# Changing a nanobody's loops against a RelE/ParE family toxin

The target is a bacterial type II toxin-antitoxin system RelE/ParE family toxin.

Target sequence: MPETRVIFFQDDRGEVPVLKWLNKLLKQDRKGYANCIARIEQLAEYGFELRRPAADFLRDGIYELRAKHIRVQYRILYFFHGQNVVILAHAIIKEDNQVPEREIDLALTYKNLFILNSEVHTYIESEEETDEEN

Starting nanobody, numbered sequentially along the chain: QVQLQESGGGLVQAGGSLRLSCAASGRTISNFRVGWYRQAPGKERELVATIYKEDATYYADSVRGRFTIARDNAKNTVYLQMNSLNPEDTAVYYCNAGKSGTFSPGGPHYWGQGTQVTVSS

All structures and effects on binding described here came from computational prediction, not from laboratory tests.

## CDR2 and its surroundings

The first step made E54Q and Y58R in CDR2. The starting nanobody, which served as the template, had no reliable pose on the target, so neither old residue had known contacts. Due to these changes, the predicted interaction was undermined. The variant had no reliable pose either, leaving no contacts to explain the result.

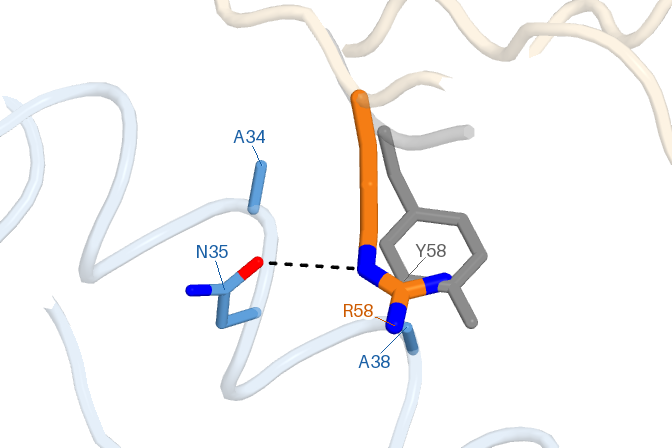
Y58R with target A34, N35 and A38, showing the old side chain in gray, the new one in orange and the target's residues in blue. These views use one predicted model apiece and draw its polar contacts as dashes; a bond that most other predictions lack is treated as absent in the text.

Y52F removed the hydroxyl from a CDR2 tyrosine whose partners were also unknown. For this variant, predicted binding deteriorated. The pose remained uncertain, and the template was kept.

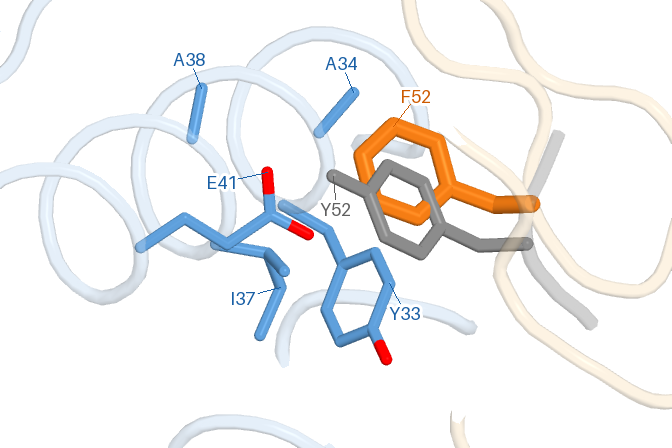
Y52F with target Y33, A34, I37, A38 and E41.

A56G stripped the methyl group from another CDR2 residue with no assigned contacts. The variant was expected to bind more weakly than the template. Glycine can loosen a loop, but without a dependable pose that was only a guess.

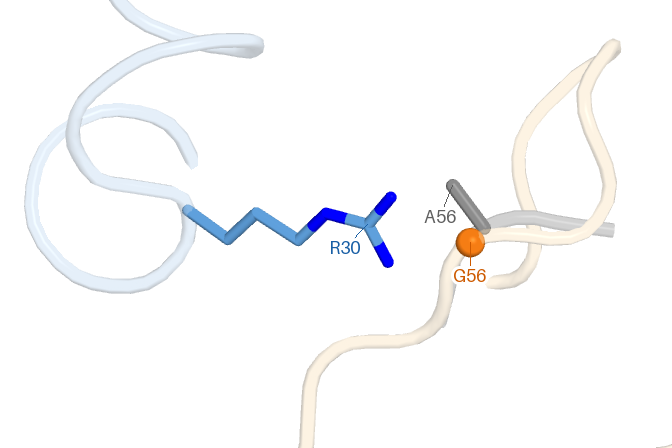
A56G with target R30.

The next step paired E54G in CDR2 with P108N in CDR3, neither position having established partners. With both made, binding was likely to be poorer. Again no clear pose emerged to show why.

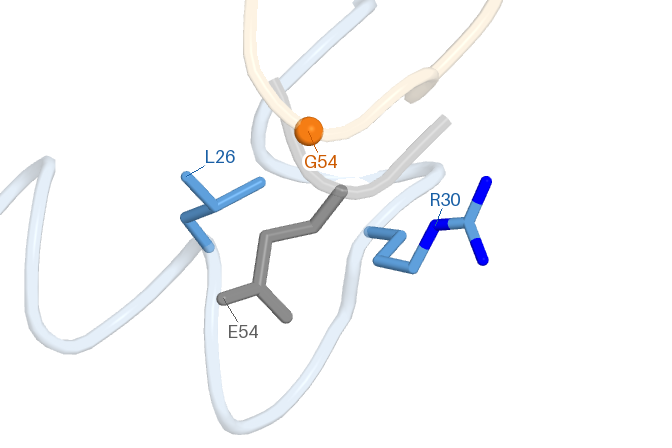
E54G with target L26 and R30.

Y52W and Y58Q enlarged one CDR2 ring and replaced another with an amide, still with no contacts to go by. Due to this pair, the modelled interaction was weakened. The placement stayed unresolved, and the starting sequence remained the template.

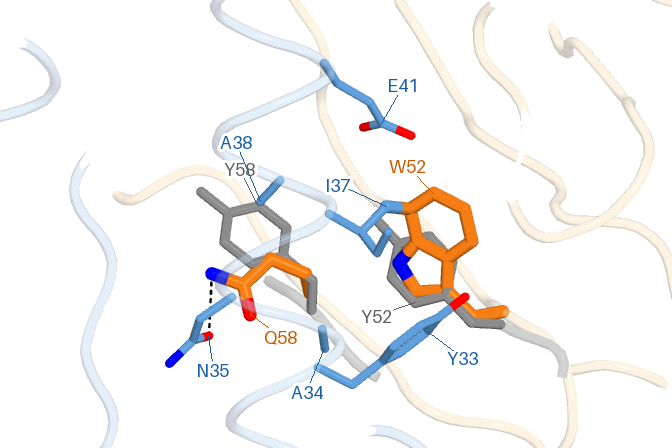
Y52W and Y58Q with target Y33, A34, N35, I37, A38 and E41.

## CDR3

G101Y and H109R changed two CDR3 residues that had no defined contacts. For this variant, predicted binding improved greatly, and it became the template.

A well-defined pose now appeared. Y101 lay against target F8, L19, Y33 and I37, formed hydrogen bonds with target N23 and Y33, and made a backbone hydrogen bond to target E125. R109 had no consistent partner. A tyrosine can cover a hydrophobic patch while bonding to its polar edge, which glycine cannot, so Y101 was the likelier cause, although neither change was tried alone.

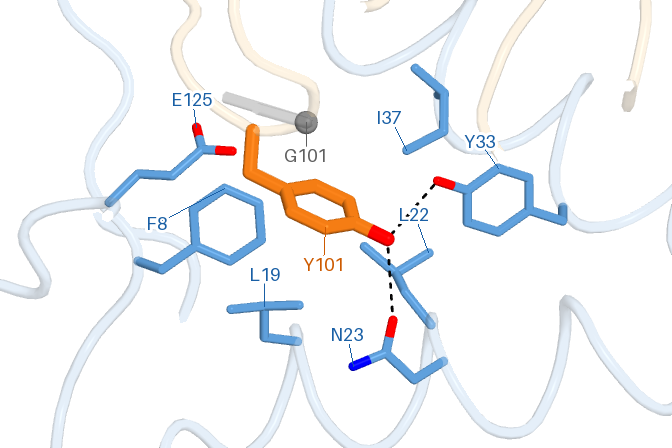
G101Y with target F8, L19, L22, N23, Y33, I37 and E125.

S104L replaced a serine that rested on target R5. The variant was expected to show weaker binding than the template and was dropped. The leucine reached target F8, and the pose shifted. Nanobody S100 and T102 gained hydrogen bonds to target E125 and E41, respectively. However, nanobody R33 lost its packing on target E41, Y52 lost its hydrogen bond to that glutamate, and E54 lost a salt bridge with target K27. The larger side chain seemed to win a local contact at the expense of the overall fit.

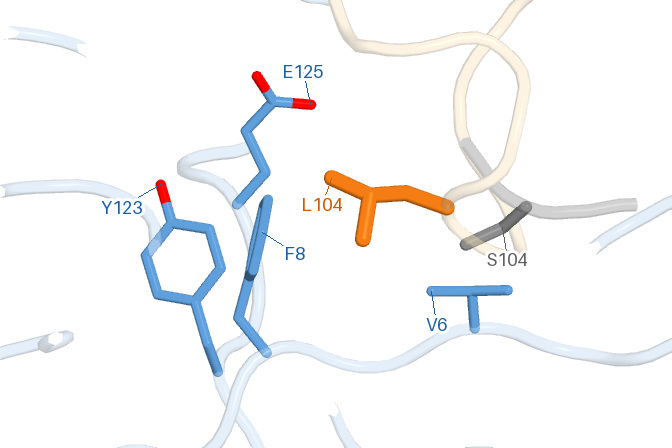
S104L with target V6, F8, Y123 and E125.

Y101R and F103V came next. Y101 held the contacts just described, while F103 sat against target V6, F8, I37, I40 and E41. With both rings replaced, binding was likely to be far poorer. The pose was no longer reliable. A charge on a hydrophobic patch and a valine too short to fill the phenylalanine's space were both plausible causes.

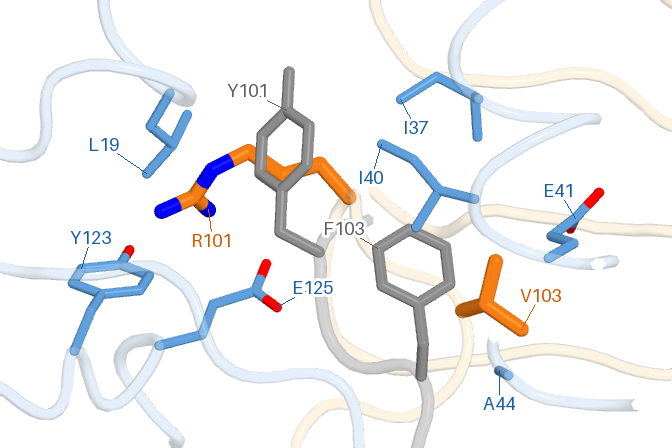
Y101R and F103V with target L19, I37, I40, E41, A44, Y123 and E125.

## The helix face around target I37 and E41

Y52K replaced the CDR2 tyrosine that now lay on target Y33, A34 and I37 and hydrogen-bonded to target E41. Due to this single change, the predicted interaction was severely undermined, and no dependable pose remained. Lysine might have been expected to pair with the glutamate, but a flexible chain probably could not replace a ring that both covered the helix and held a hydroxyl in position.

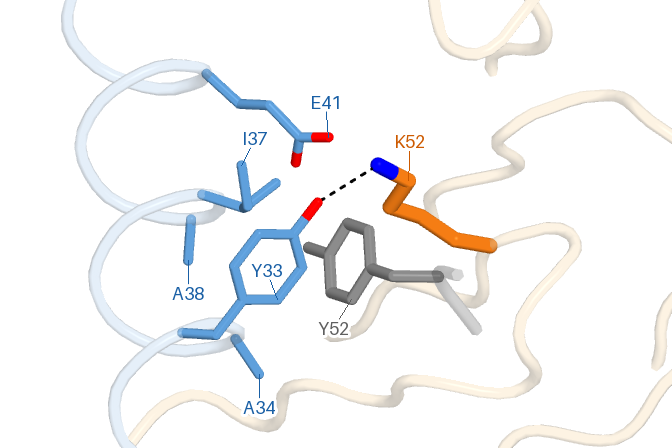
Y52K with target Y33, A34, I37, A38 and E41.

R33F, in CDR1, changed an arginine that leaned on target E41 and formed a salt bridge with it. For this variant, predicted binding improved, and it became the template.

F33 settled on target I37. Nanobody Y52 traded packing on target Y33 for packing on target E41, K53 picked up target Y33, and T57 gained a backbone hydrogen bond to target K31. Nanobody K99 lost its contacts with target E125. Covering the hydrophobic isoleucine, together with these adjustments, was apparently worth more than the salt bridge.

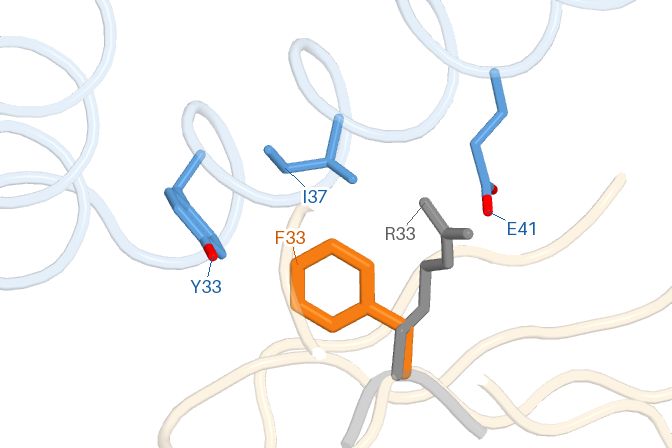
R33F with target Y33, I37 and E41.

## The target's N-terminal strand and flanking surfaces

P105R replaced a CDR3 proline that ran along target E3, T4 and R5. The variant was expected to bind about as well as the template and was not adopted. Arginine touched only target E3, adding a backbone hydrogen bond to it. That bond may have offset the loss of the proline's broader contact.

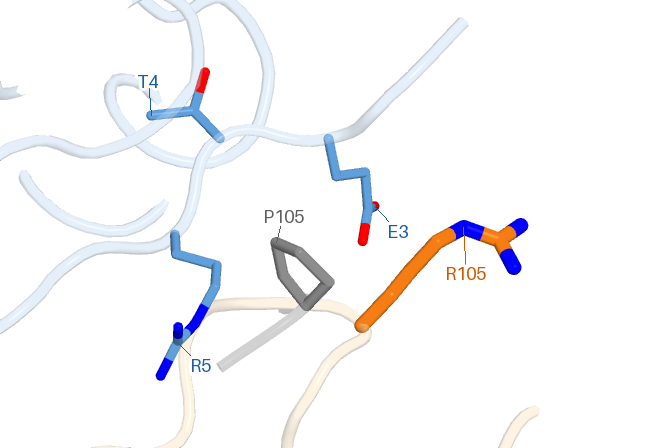
P105R with target E3, T4 and R5.

Y52W was then combined with G106M. Y52 touched target A34, I37 and E41 and hydrogen-bonded to the last, while G106 had no regular partner. With these changes, binding was likely to be much poorer. No reliable pose survived. Tryptophan is bulkier and lacks the hydroxyl, but losing a glycine could also have strained CDR3.

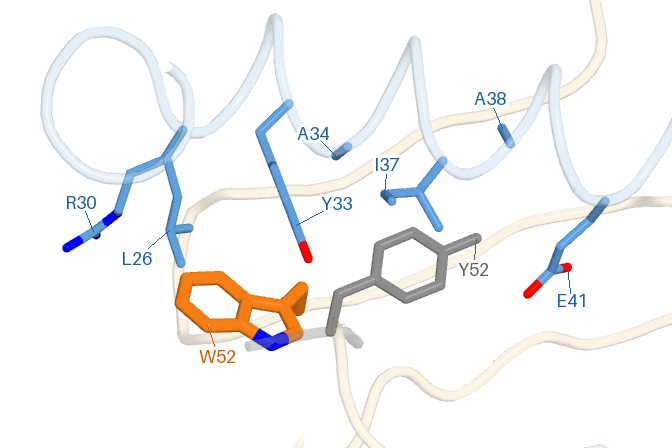
Y52W with target L26, R30, Y33, A34, I37, A38 and E41.

A56R and P105L altered an alanine tucked against target R30 and Y33 and the proline beside target E3, T4 and R5. Due to the pair, the modelled interaction was badly undermined, and the pose became uncertain. Position 105 had tolerated arginine, so suspicion fell on A56R, which put a long, positive side chain beside target R30. Leucine at 105 was never tested alone, however.

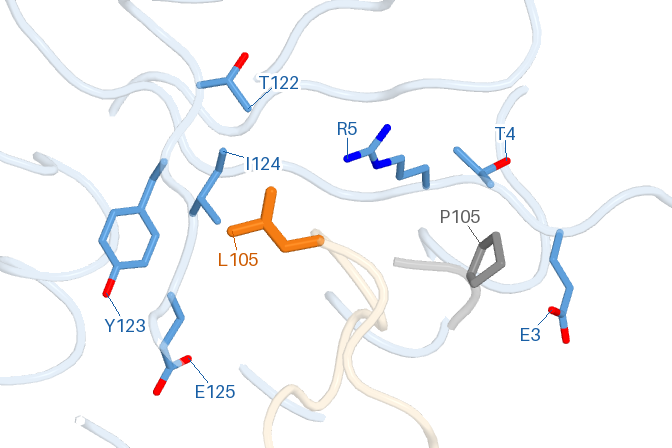
P105L with target E3, T4, R5, T122, Y123, I124 and E125.

S100R replaced a serine that only grazed target E125. For this variant, predicted binding persisted essentially unchanged, and the template stood. R100 formed a salt bridge with target E133. Nanobody K53 gained a hydrogen bond to target N23, while T57 lost its bond to target K31. An ion pair with the target's acidic tail, probably mobile and exposed to water, seemed to add little.

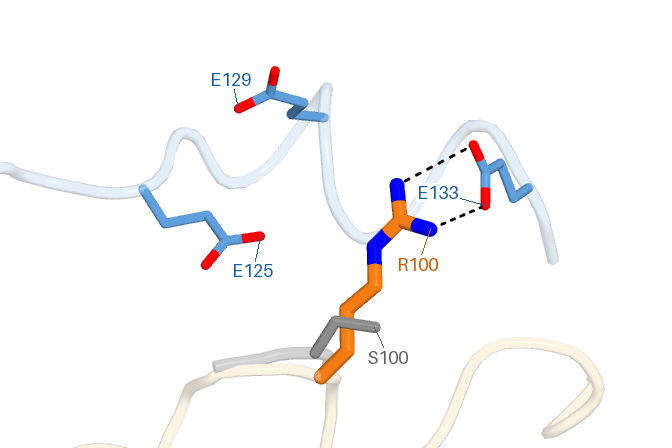
S100R with target E125, E129 and E133.

S30D in CDR1 and Y59F in CDR2 changed residues that brushed target N134 and K31, respectively. The variant was expected to bind on par with the template and was set aside. D30 had no lasting contact, F59 still skimmed target K31, and nanobody T102 gained a hydrogen bond to target E125. Both positions were probably too peripheral to matter much.

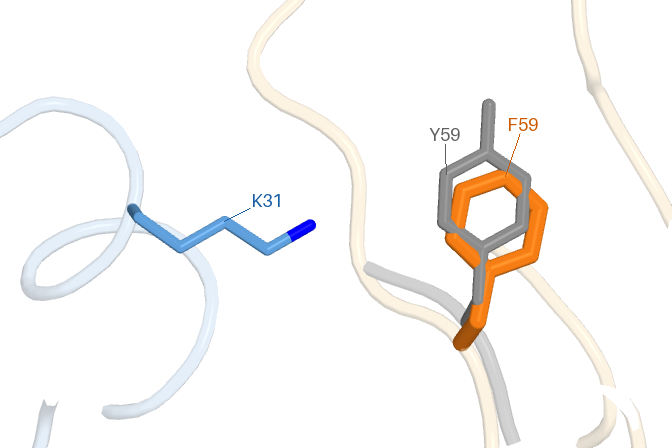
Y59F with target K31.

## CDR3 and CDR2 across the strand and helix

K99P and F103W changed a lysine resting on target T130 and the phenylalanine lying on target V6, F8, I37, I40 and E41. With both made, binding was likely to be better, and this variant became the template.

W103 contacted target V6, I40, E41 and A44, and its backbone hydrogen-bonded to the backbone of target V6. P99 made no steady contact. Nanobody R109 gained packing on target P2, and T57 lost its bond to target K31. The larger ring may have filled the space between strand and helix better, and proline may have stiffened the loop, but their contributions could not be separated.

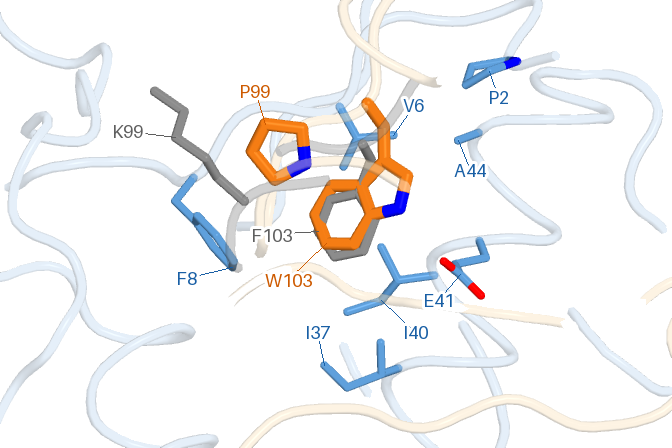
F103W and K99P with target P2, V6, F8, I37, I40, E41 and A44.

D55L and Y58F made CDR2 more hydrophobic, replacing an aspartate that lightly touched target R30 and a tyrosine lying on target A38. Due to these changes, the predicted interaction was sharply undermined, and the variant was discarded. It had no reliable pose. The modest old contacts did not explain so large a loss, though the aspartate may have supported the loop's turn.

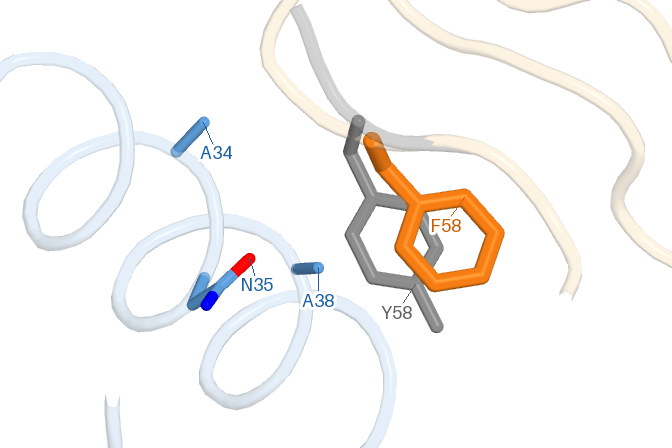
Y58F with target A34, N35 and A38.

Y52D and A56E put acids in place of the tyrosine on target A34, I37 and E41 and the alanine against target R30 and Y33. For this variant, predicted binding deteriorated greatly, and the pose could no longer be trusted. Aspartate removed the ring and probably repelled target E41, while glutamate may have been too large for position 56 despite the nearby target arginine.

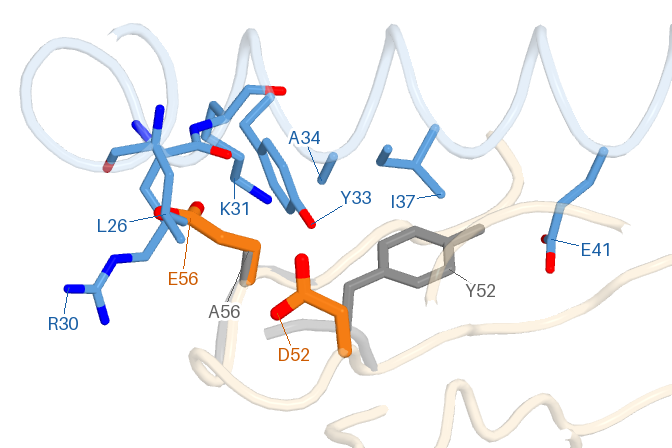
Y52D and A56E with target L26, R30, K31, Y33, A34, I37 and E41.

## What the predictions favored

The best design carried R33F, K99P, G101Y, F103W and H109R. It had a well-defined modelled interface and was predicted to bind far better than the starting nanobody.

Final sequence: QVQLQESGGGLVQAGGSLRLSCAASGRTISNFFVGWYRQAPGKERELVATIYKEDATYYADSVRGRFTIARDNAKNTVYLQMNSLNPEDTAVYYCNAGPSYTWSPGGPRYWGQGTQVTVSS

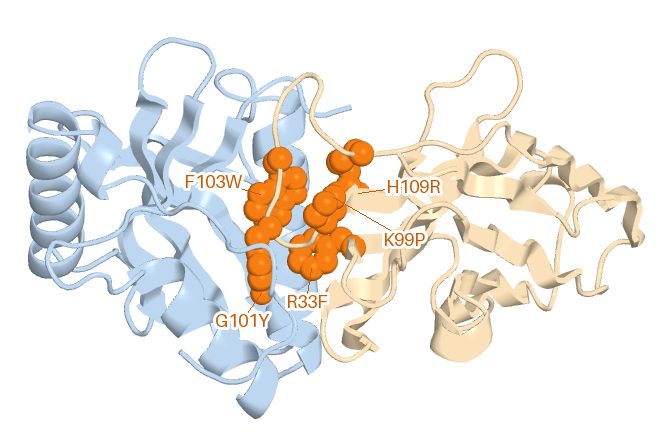
The whole final complex, with the target in pale blue, the nanobody in pale orange and the side chains that differ from the start as orange spheres.

The predictions favored aromatic side chains over the target's hydrophobic strand and helix surface. In CDR3, Y101 covered target F8, L19, Y33 and I37 and hydrogen-bonded to target Y33, while W103 lay between target V6 and target I40, E41 and A44. In CDR1, phenylalanine at 33, resting on target I37, was preferred to arginine. In CDR2, Y52 combined helix packing with a hydrogen bond to target E41, and every variant that replaced it fared worse.

Supporting nanobody residues surrounded these rings. K53 and Y58 lay on target Y33 and A38, respectively, A56 fitted against target R30 and Y33, and E54 formed a salt bridge with target R30. S104 and P105 followed the target's N-terminal strand, and in the final model R109 paired with target E41.

The predictions argued against leucine at 104 and glycine at 56. Less directly, since the changes came in pairs, they disfavored long charged residues at 56, giving up the rings at 101 and 103, and changing Y58. Added charges at 30, 100 and 105 brought no clear predicted gain. What this target appeared to want was well-fitted rings around its I37, with polar partners for its E41 and R30.